User: The target is an RNA polymerase sigma-70 region 2 domain-containing protein from Telmatocola sphagniphila, possibly just one domain of it. Where does the minibinder sit?

Target sequence: MLIPMTVPVSIPVLSLEARQQAFVTILPLLETKARFALRDLASPHDREDAVAEVVALAWEHFRQSRPLPASRFIQQIPLFIATVRQRLSSCPV

Starting binder sequence: SEPEAPRFFSRFFWRIFLSMPEEDREFMMRLLERMVNKLKGGSPEARREYEAFRRAYEAEKRARQ

Structure prediction before any mutation:
Amino acid sequence: MLIPMTVPVSIPVLSLEARQQAFVTILPLLETKARFALRDLASPHDREDAVAEVVALAWEHFRQSRPLPASRFIQQIPLFIATVRQRLSSCPV
Amino acid sequence: SEPEAPRFFSRFFWRIFLSMPEEDREFMMRLLERMVNKLKGGSPEARREYEAFRRAYEAEKRARQ
Repeated sequence: MLIPMTVPVSIPVLSLEARQQAFVTILPLLETKARFALRDLASPHDREDAVAEVVALAWEHFRQSRPLPASRFIQQIPLFIATVRQRLSSCPV
Repeated sequence: SEPEAPRFFSRFFWRIFLSMPEEDREFMMRLLERMVNKLKGGSPEARREYEAFRRAYEAEKRARQ
């Protein structure tokens, strides 16, 4: 059972596109940091899966109604990575 | 254990993806495509899974028009 989407309550189209573009600008750094931090995962498949999860979490926070300056957002990247690592360790092989 | 279905993109990713507005889903698909393209010499199964995921998303999008 899925919750219907009712989200576009207050977002102007121009602001969303600007946030998307800003996120694209930081994306290479986000990927690099995530891949490095997750380099200990034995499966390349699992590692790339985890990197995709980091990217999704990061975007979810980045799209919030008050965008952070890039320098403040970059400081949050370790938190997104830690969230994914904690989820992975709660479901070990 | 392994939360697997579809395997490359976990159930956790799938839940986040489904909670997004459609504009964000299209954006996320473009980001994922960029990431998979960087894996040119990497994982053929990751590329196949991405393409299957992309096809499923595009079929869902057409059905929702």

Reply: It lies against target helices that offer a hydrophobic patch, including Phe23, Leu27, Ala52, Ala56 and Trp59, bordered by charged residues such as Glu31, Asp49, Glu60 and Arg63. All structures and binding effects here are computed predictions, not laboratory measurements.

User: Each candidate mutates the binder that is the running best and is compared with it. What do p.Phe8Gln and p.Leu31Tyr do?

Reply: Phe8 grazes target Glu48 and Asp49, while Leu31 in helix 3 rests on target Phe23 and Leu27. Predicted binding is about unchanged, so the starting design stays. Tyr31 hydrogen-bonds to target Glu31 and meets Val55 but leaves Phe23, perhaps an even trade.

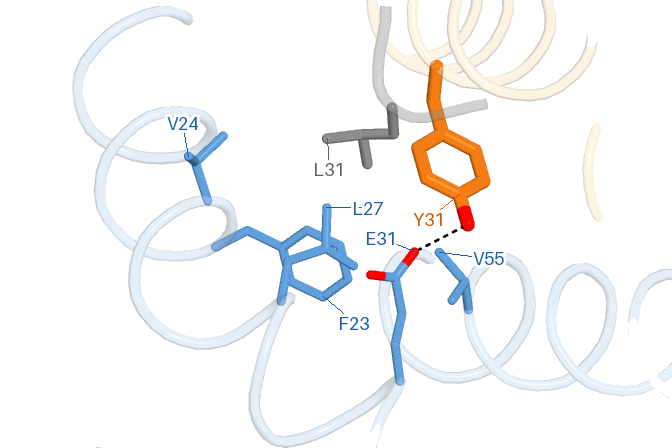
The p.Leu31Tyr site, with the old side chain gray, the new one orange, and target residues including Phe23, Leu27 and Glu31 blue. Here and below, any dashes link polar atoms that lie close in one sampled model; some don't hold up in repeat predictions, and the text doesn't count them.

User: What about p.Met20Phe with p.Leu31Gly?

Reply: Met20, in a loop, lies against target Trp59, and Leu31 against target Phe23 and Leu27. The pair is predicted to weaken binding and is dropped. No reliable pose emerges, though glycine plausibly removes useful hydrophobic packing.

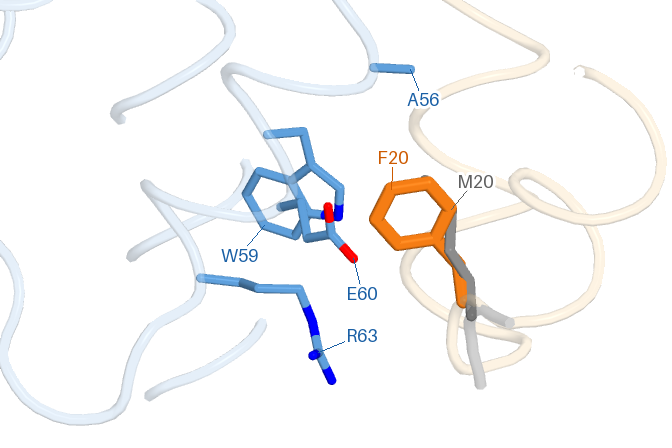
The p.Met20Phe variant laid onto the earlier pose, near target Trp59 and Glu60.

User: And p.Ser10Lys with p.Leu31Arg?

Reply: Loop residue Ser10 hydrogen-bonds to target Glu53, and Leu31 covers the hydrophobic patch. This candidate is expected to be a weaker binder. Its placement is uncertain, but burying a charge at position 31 could be costly.

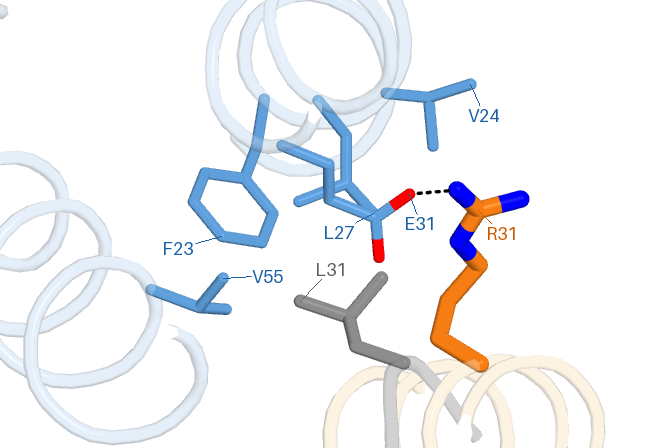
The p.Leu31Arg site beside target Phe23, Leu27 and Glu31.

User: How do p.Ser1Ala, p.Pro21Ser and p.Glu49Asp fare?

Reply: Ser1 has no lasting contact, Pro21 leans on target Arg63, and Glu49 brushes target His45. Binding is predicted to stay much the same, and none is kept. Ser21 loses the proline's contact. Binder Asp49 hydrogen-bonds to target His45 but sits near the like-charged target Asp49, so gains and losses may cancel.

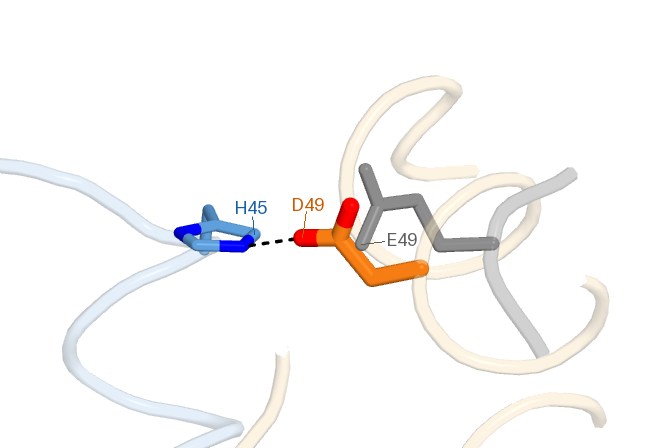
The p.Glu49Asp site with target His45.

User: What happens with p.Ser19Lys and p.Phe27Ile?

Reply: Ser19 skims target Glu60, whereas Phe27 in helix 3 nestles among target Gln20, Phe23, Val24 and Trp59. Together they are predicted to weaken binding. There is no dependable pose, but isoleucine may fail to fill the ring's space.

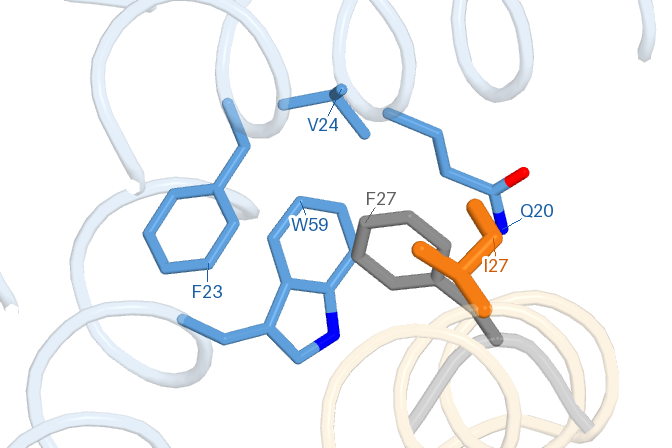
The p.Phe27Ile variant laid onto the earlier pose, among target Gln20, Phe23, Val24 and Trp59.

User: What about p.Phe12Pro, p.Phe17Val and p.Arg34Lys?

Reply: Phe12 in helix 2 contacts target Glu53 and Arg87, Phe17 has no stable partner, and Arg34 grazes target Val24 and Leu27. The candidate is expected to be a stronger binder and becomes the running best. Pro12 keeps both contacts and Met20 reaches target Glu60, although Ser10 loses its hydrogen bond. Proline may suit the start of this helix, but no mutation can be credited alone.

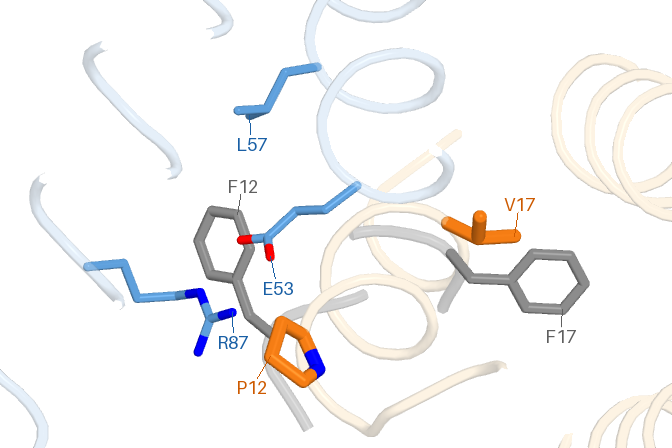
The p.Phe12Pro and p.Phe17Val sites with target Glu53, Leu57 and Arg87.

User: And p.Ile16Lys, p.Lys38Arg and p.Ala59Val?

Reply: Ile16 in helix 2 sits on target Ala56 and Leu57. Lys38 pairs with target Glu31 but lies near target Arg35, and Ala59 makes no lasting contact. These mutations are predicted to strengthen binding and are carried forward. Lys16 still meets target Ala56 and adds a salt bridge to target Glu60, while Arg38 keeps its bridge without the nearby like charge. Better charge matching is a likely reason.

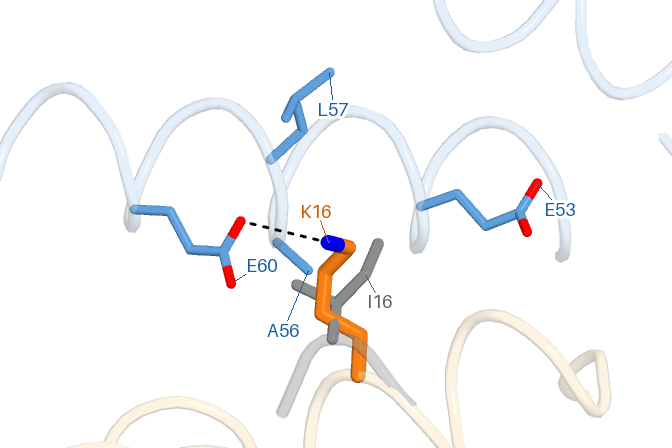
The p.Ile16Lys site with target Ala56, Leu57 and Glu60.

User: What do p.Pro6Lys and p.Phe13Leu do?

Reply: Pro6 has no regular partner, and Phe13 in helix 2 covers target Ala52, Glu53 and Ala56. This is expected to be a stronger binder, so both are kept. Leu13 holds target Ala52 and Glu53, and Ser10 gains a backbone hydrogen bond with target Asp49. A smaller side chain may let the helix settle more comfortably.

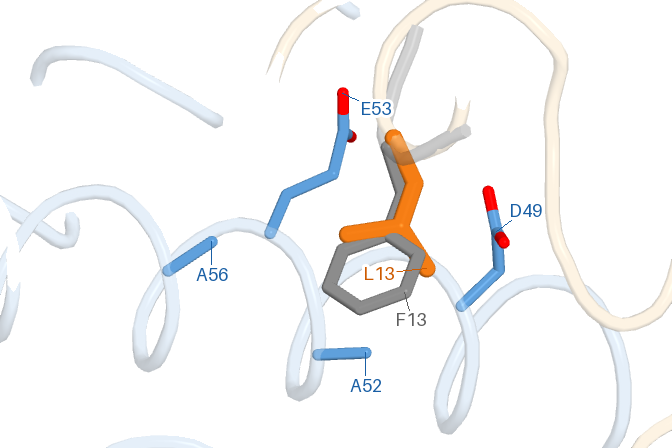
The p.Phe13Leu site with target Asp49, Ala52, Glu53 and Ala56.

User: How about p.Lys16Trp, p.Met20Ser and p.Leu39Lys?

Reply: Lys16 bridges to target Glu60, Met20 touches target Trp59, and loop residue Leu39 rests on target Glu48. The set is predicted to weaken binding greatly. None of the replacements holds a contact, so losing the salt bridge and packing together probably explains it.

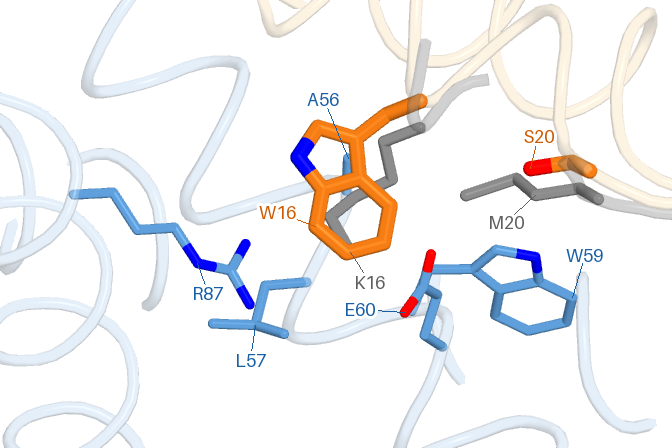
The p.Lys16Trp and p.Met20Ser sites with target Ala56, Trp59 and Glu60.

User: And p.Pro12Gly with p.Tyr57Trp?

Reply: Pro12 lies against target Arg87, while Tyr57 in helix 4 has no stable target contact. The candidate is expected to be a much weaker binder. Gly12 only brushes target Glu53, and its flexibility may loosen helix 2. Trp57 makes no lasting contact but could affect the fold.

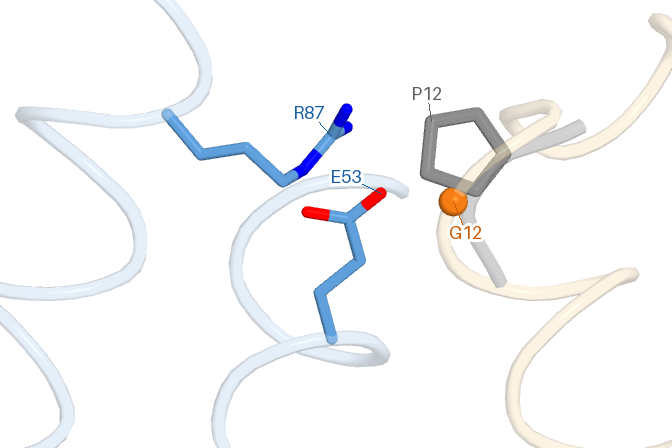
The p.Pro12Gly site with target Glu53 and Arg87.

User: What follows from p.Pro12Asp, p.Asp24Glu and p.Glu45Ile?

Reply: Pro12 meets target Arg87, and Glu45 grazes target His45. Asp24 in helix 3 lies on target Trp59 and forms a salt bridge with target Arg63. The mutations are predicted to weaken binding sharply, leaving no trustworthy pose. The longer Glu24 might misplace the bridge, or target Glu53 might repel Asp12.

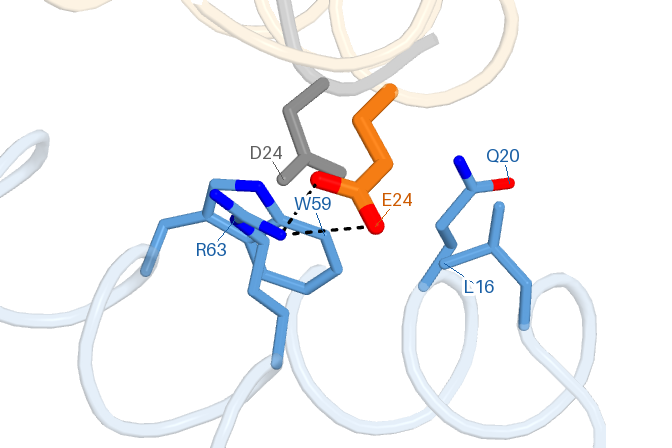
The p.Asp24Glu site with target Trp59 and Arg63.

User: What about p.Arg30Val and p.Ala46Lys?

Reply: Arg30 hydrogen-bonds to target Gln20, and Ala46 in helix 4 has no steady partner. The pair is predicted to strengthen binding and joins the running best. Lys46 lies along target Glu48 and bridges to target Asp49. Meeting this acidic edge plausibly outweighs the hydrogen bonds lost at binder positions 30 and 10.

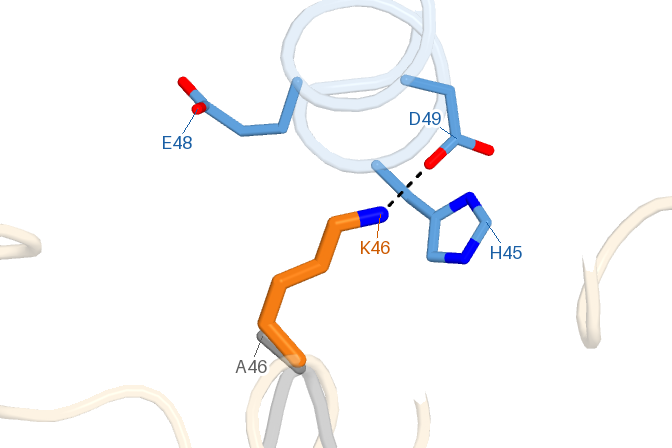
The p.Ala46Lys site with target His45, Glu48 and Asp49.

User: How do p.Glu4Ala, p.Lys40Gly and p.Tyr57Trp fare?

Reply: None of the original residues touches the target consistently. The candidate is expected to be a weaker binder. The replacements make no lasting contacts either, and Arg11 even gains a salt bridge to target Asp49, so the contacts do not explain this result.

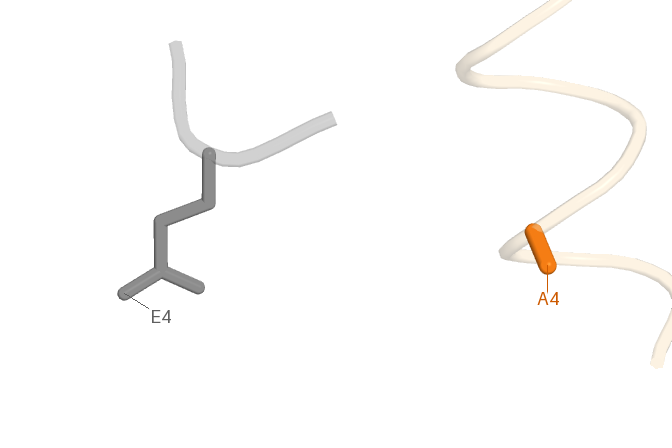
The p.Glu4Ala site, with the old binder laid onto the new pose and no target residue close enough to draw.

User: And p.Pro12Tyr with p.Glu45His?

Reply: Pro12 rests on target Arg87, and Glu45 on target His45. Predicted binding is essentially level, so the running best stands. Tyr12 keeps the arginine contact, while binder His45 has no stable partner. Position 12 apparently tolerates a ring other than proline's.

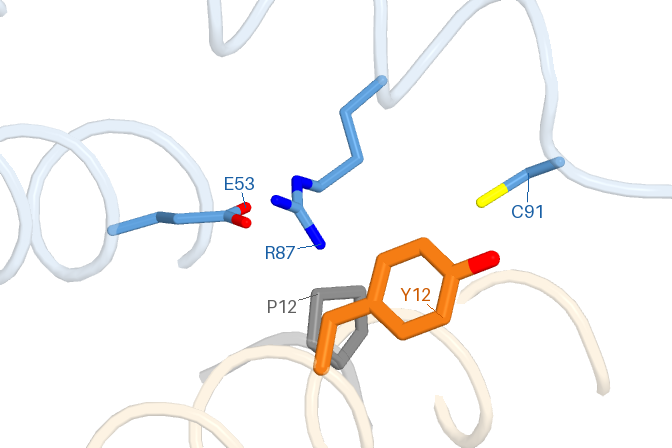
The p.Pro12Tyr site with target Glu53, Arg87 and Cys91.

User: What do p.Met20Val and p.Glu49Leu do?

Reply: Met20 now just skims target Ala56, and Glu49 sits near the like-charged target Asp49. This is expected to be a far weaker binder. Val20 grazes target Glu60, Leu49 grazes target His45, and Lys46 loses its salt bridge. That loss may outweigh any relief from repulsion, though valine could also disturb its loop.

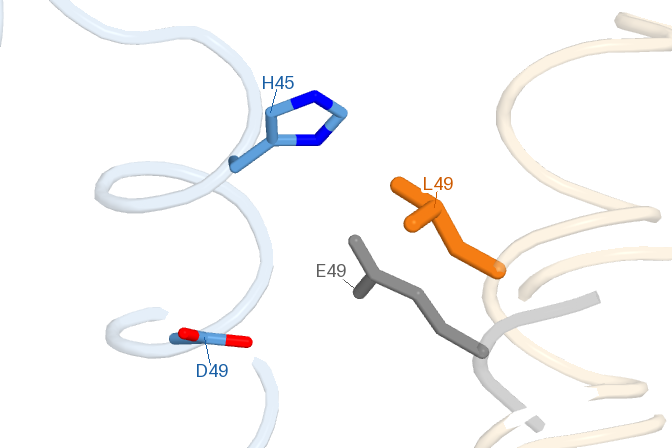
The p.Glu49Leu site with target His45 and Asp49.

User: What about p.Arg7Thr, p.Arg11Leu and p.Leu13Trp?

Reply: Neither arginine has a persistent contact, and Leu13 sits on target Ala52 and Glu53. The trio is predicted to weaken binding substantially. Trp13 hydrogen-bonds to the backbone of target Ala52 and reaches target Ala56, but Met35 leaves target Val51. The bulky ring may shift the binder, and removing positive charges near an acidic surface may also hurt.

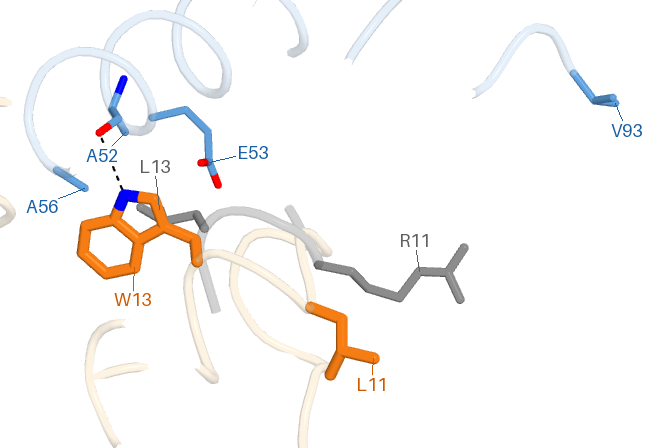
The p.Leu13Trp and p.Arg11Leu sites with target Ala52, Glu53 and Ala56.

User: And p.Leu13Phe, p.Leu39Ile and p.Glu49Asp?

Reply: Leu13 contacts target Ala52 and Glu53, Leu39 contacts target Glu48, and Glu49 neighbors target Asp49. The result is expected to be a weaker binder. Phe13 meets target Ala52 and Ala56, and binder Asp49 hydrogen-bonds to target His45, but Ile39 loses its contact and Lys34 leaves target Leu27. This fits a preference for leucine at 13 or 39 without isolating either.

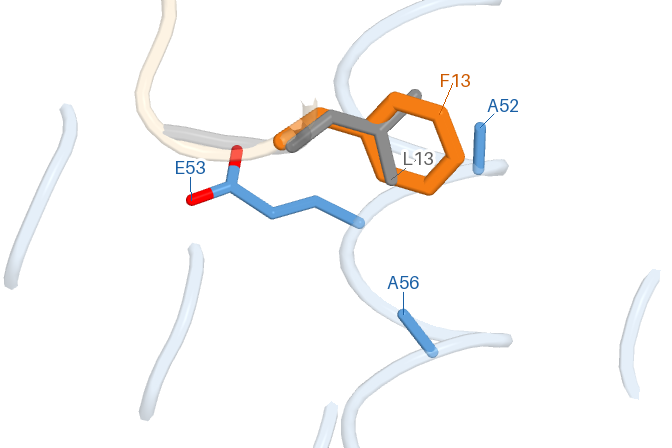
The p.Leu13Phe site with target Ala52, Glu53 and Ala56.

User: How about p.Arg11Asn, p.Lys16Arg and p.Leu39Ala?

Reply: Arg11 lacks a steady partner, Lys16 spans target Ala56, Leu57 and Glu60, and Leu39 meets target Glu48. These mutations are predicted to weaken binding. Asn11 brushes target Asp49, Arg16 keeps the salt bridge but misses target Leu57, and Ala39 loses contact. Reduced packing is a plausible cause.

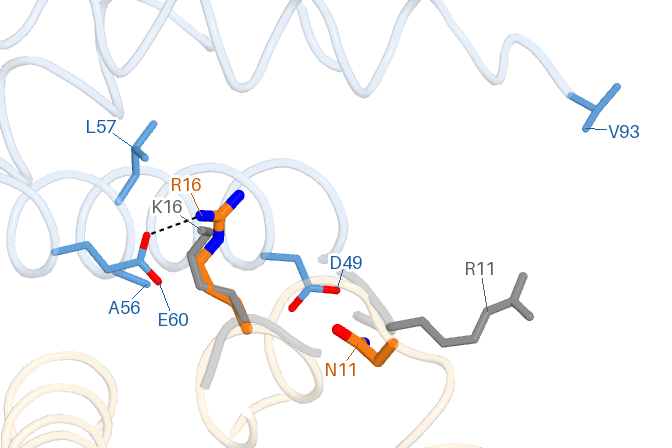
The p.Lys16Arg and p.Arg11Asn sites with target Asp49, Ala56, Leu57 and Glu60.

User: What happens with p.Pro12Val, p.Phe27Leu and p.Leu39Val?

Reply: Pro12 touches target Arg87, Phe27 sits among target Gln20, Phe23, Val24 and Trp59, and Leu39 touches target Glu48. The candidate is expected to be a much weaker binder. Val12 retains the arginine contact, but Leu27 loses target Phe23 and Val24, Val39 only grazes target Arg35, and Asp24 loses a hydrogen bond to target Trp59. An underfilled hydrophobic patch probably contributes.

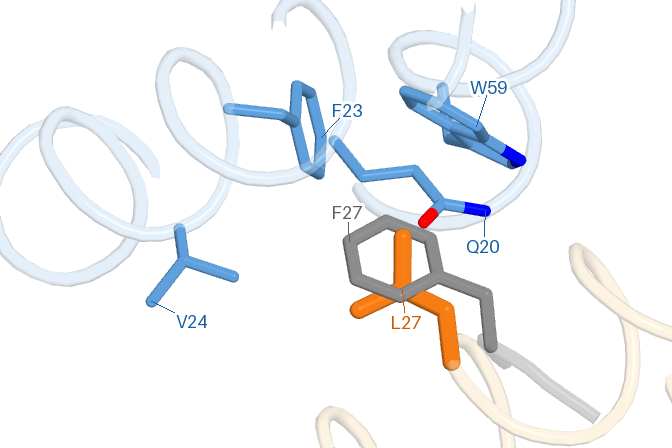
The p.Phe27Leu site with target Gln20, Phe23, Val24 and Trp59.

User: Which design is best overall?

Reply: It carries p.Pro6Lys, p.Phe12Pro, p.Phe13Leu, p.Ile16Lys, p.Phe17Val, p.Arg30Val, p.Arg34Lys, p.Lys38Arg, p.Ala46Lys and p.Ala59Val. It is expected to be a far stronger binder than the start, and its interface is modelled with confidence.

Final binder sequence: SEPEAKRFFSRPLWRKVLSMPEEDREFMMVLLEKMVNRLKGGSPEKRREYEAFRRAYEVEKRARQ

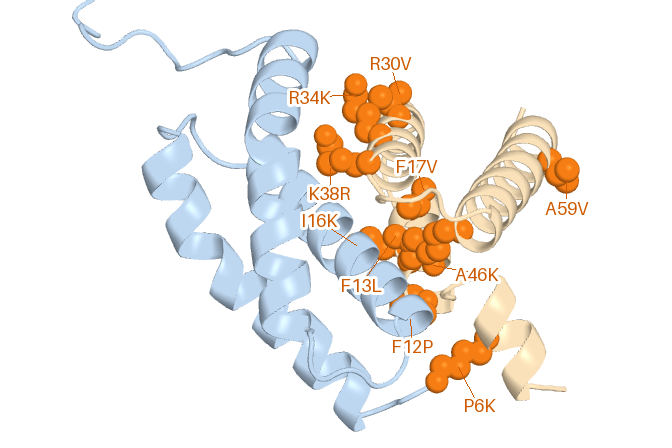
The whole final complex, with the target pale blue, the binder pale orange, and side chains that differ from the start as orange spheres.

User: What does this target want from a binder?

Reply: The predictions favor a hydrophobic center on binder helix 3, with aromatic Phe27 against target Phe23, Val24 and Trp59, supported by Met28, Leu31 and Met35. Around it they favor complementary charges: Lys16 for target Glu60, Arg38 for target Glu31, Lys46 for target Asp49, and Asp24 for target Arg63. Leucine appears to suit binder positions 13 and 39, and proline or tyrosine fits at 12 against target Arg87.

Because the mutations come in groups, each preference is an inference. With that caution, the predictions argue against smaller side chains at 27, glycine or arginine at 31, large rings at 13, glycine or aspartate at 12, replacing Met20 or Leu39, and changes that break the salt bridges around the hydrophobic center.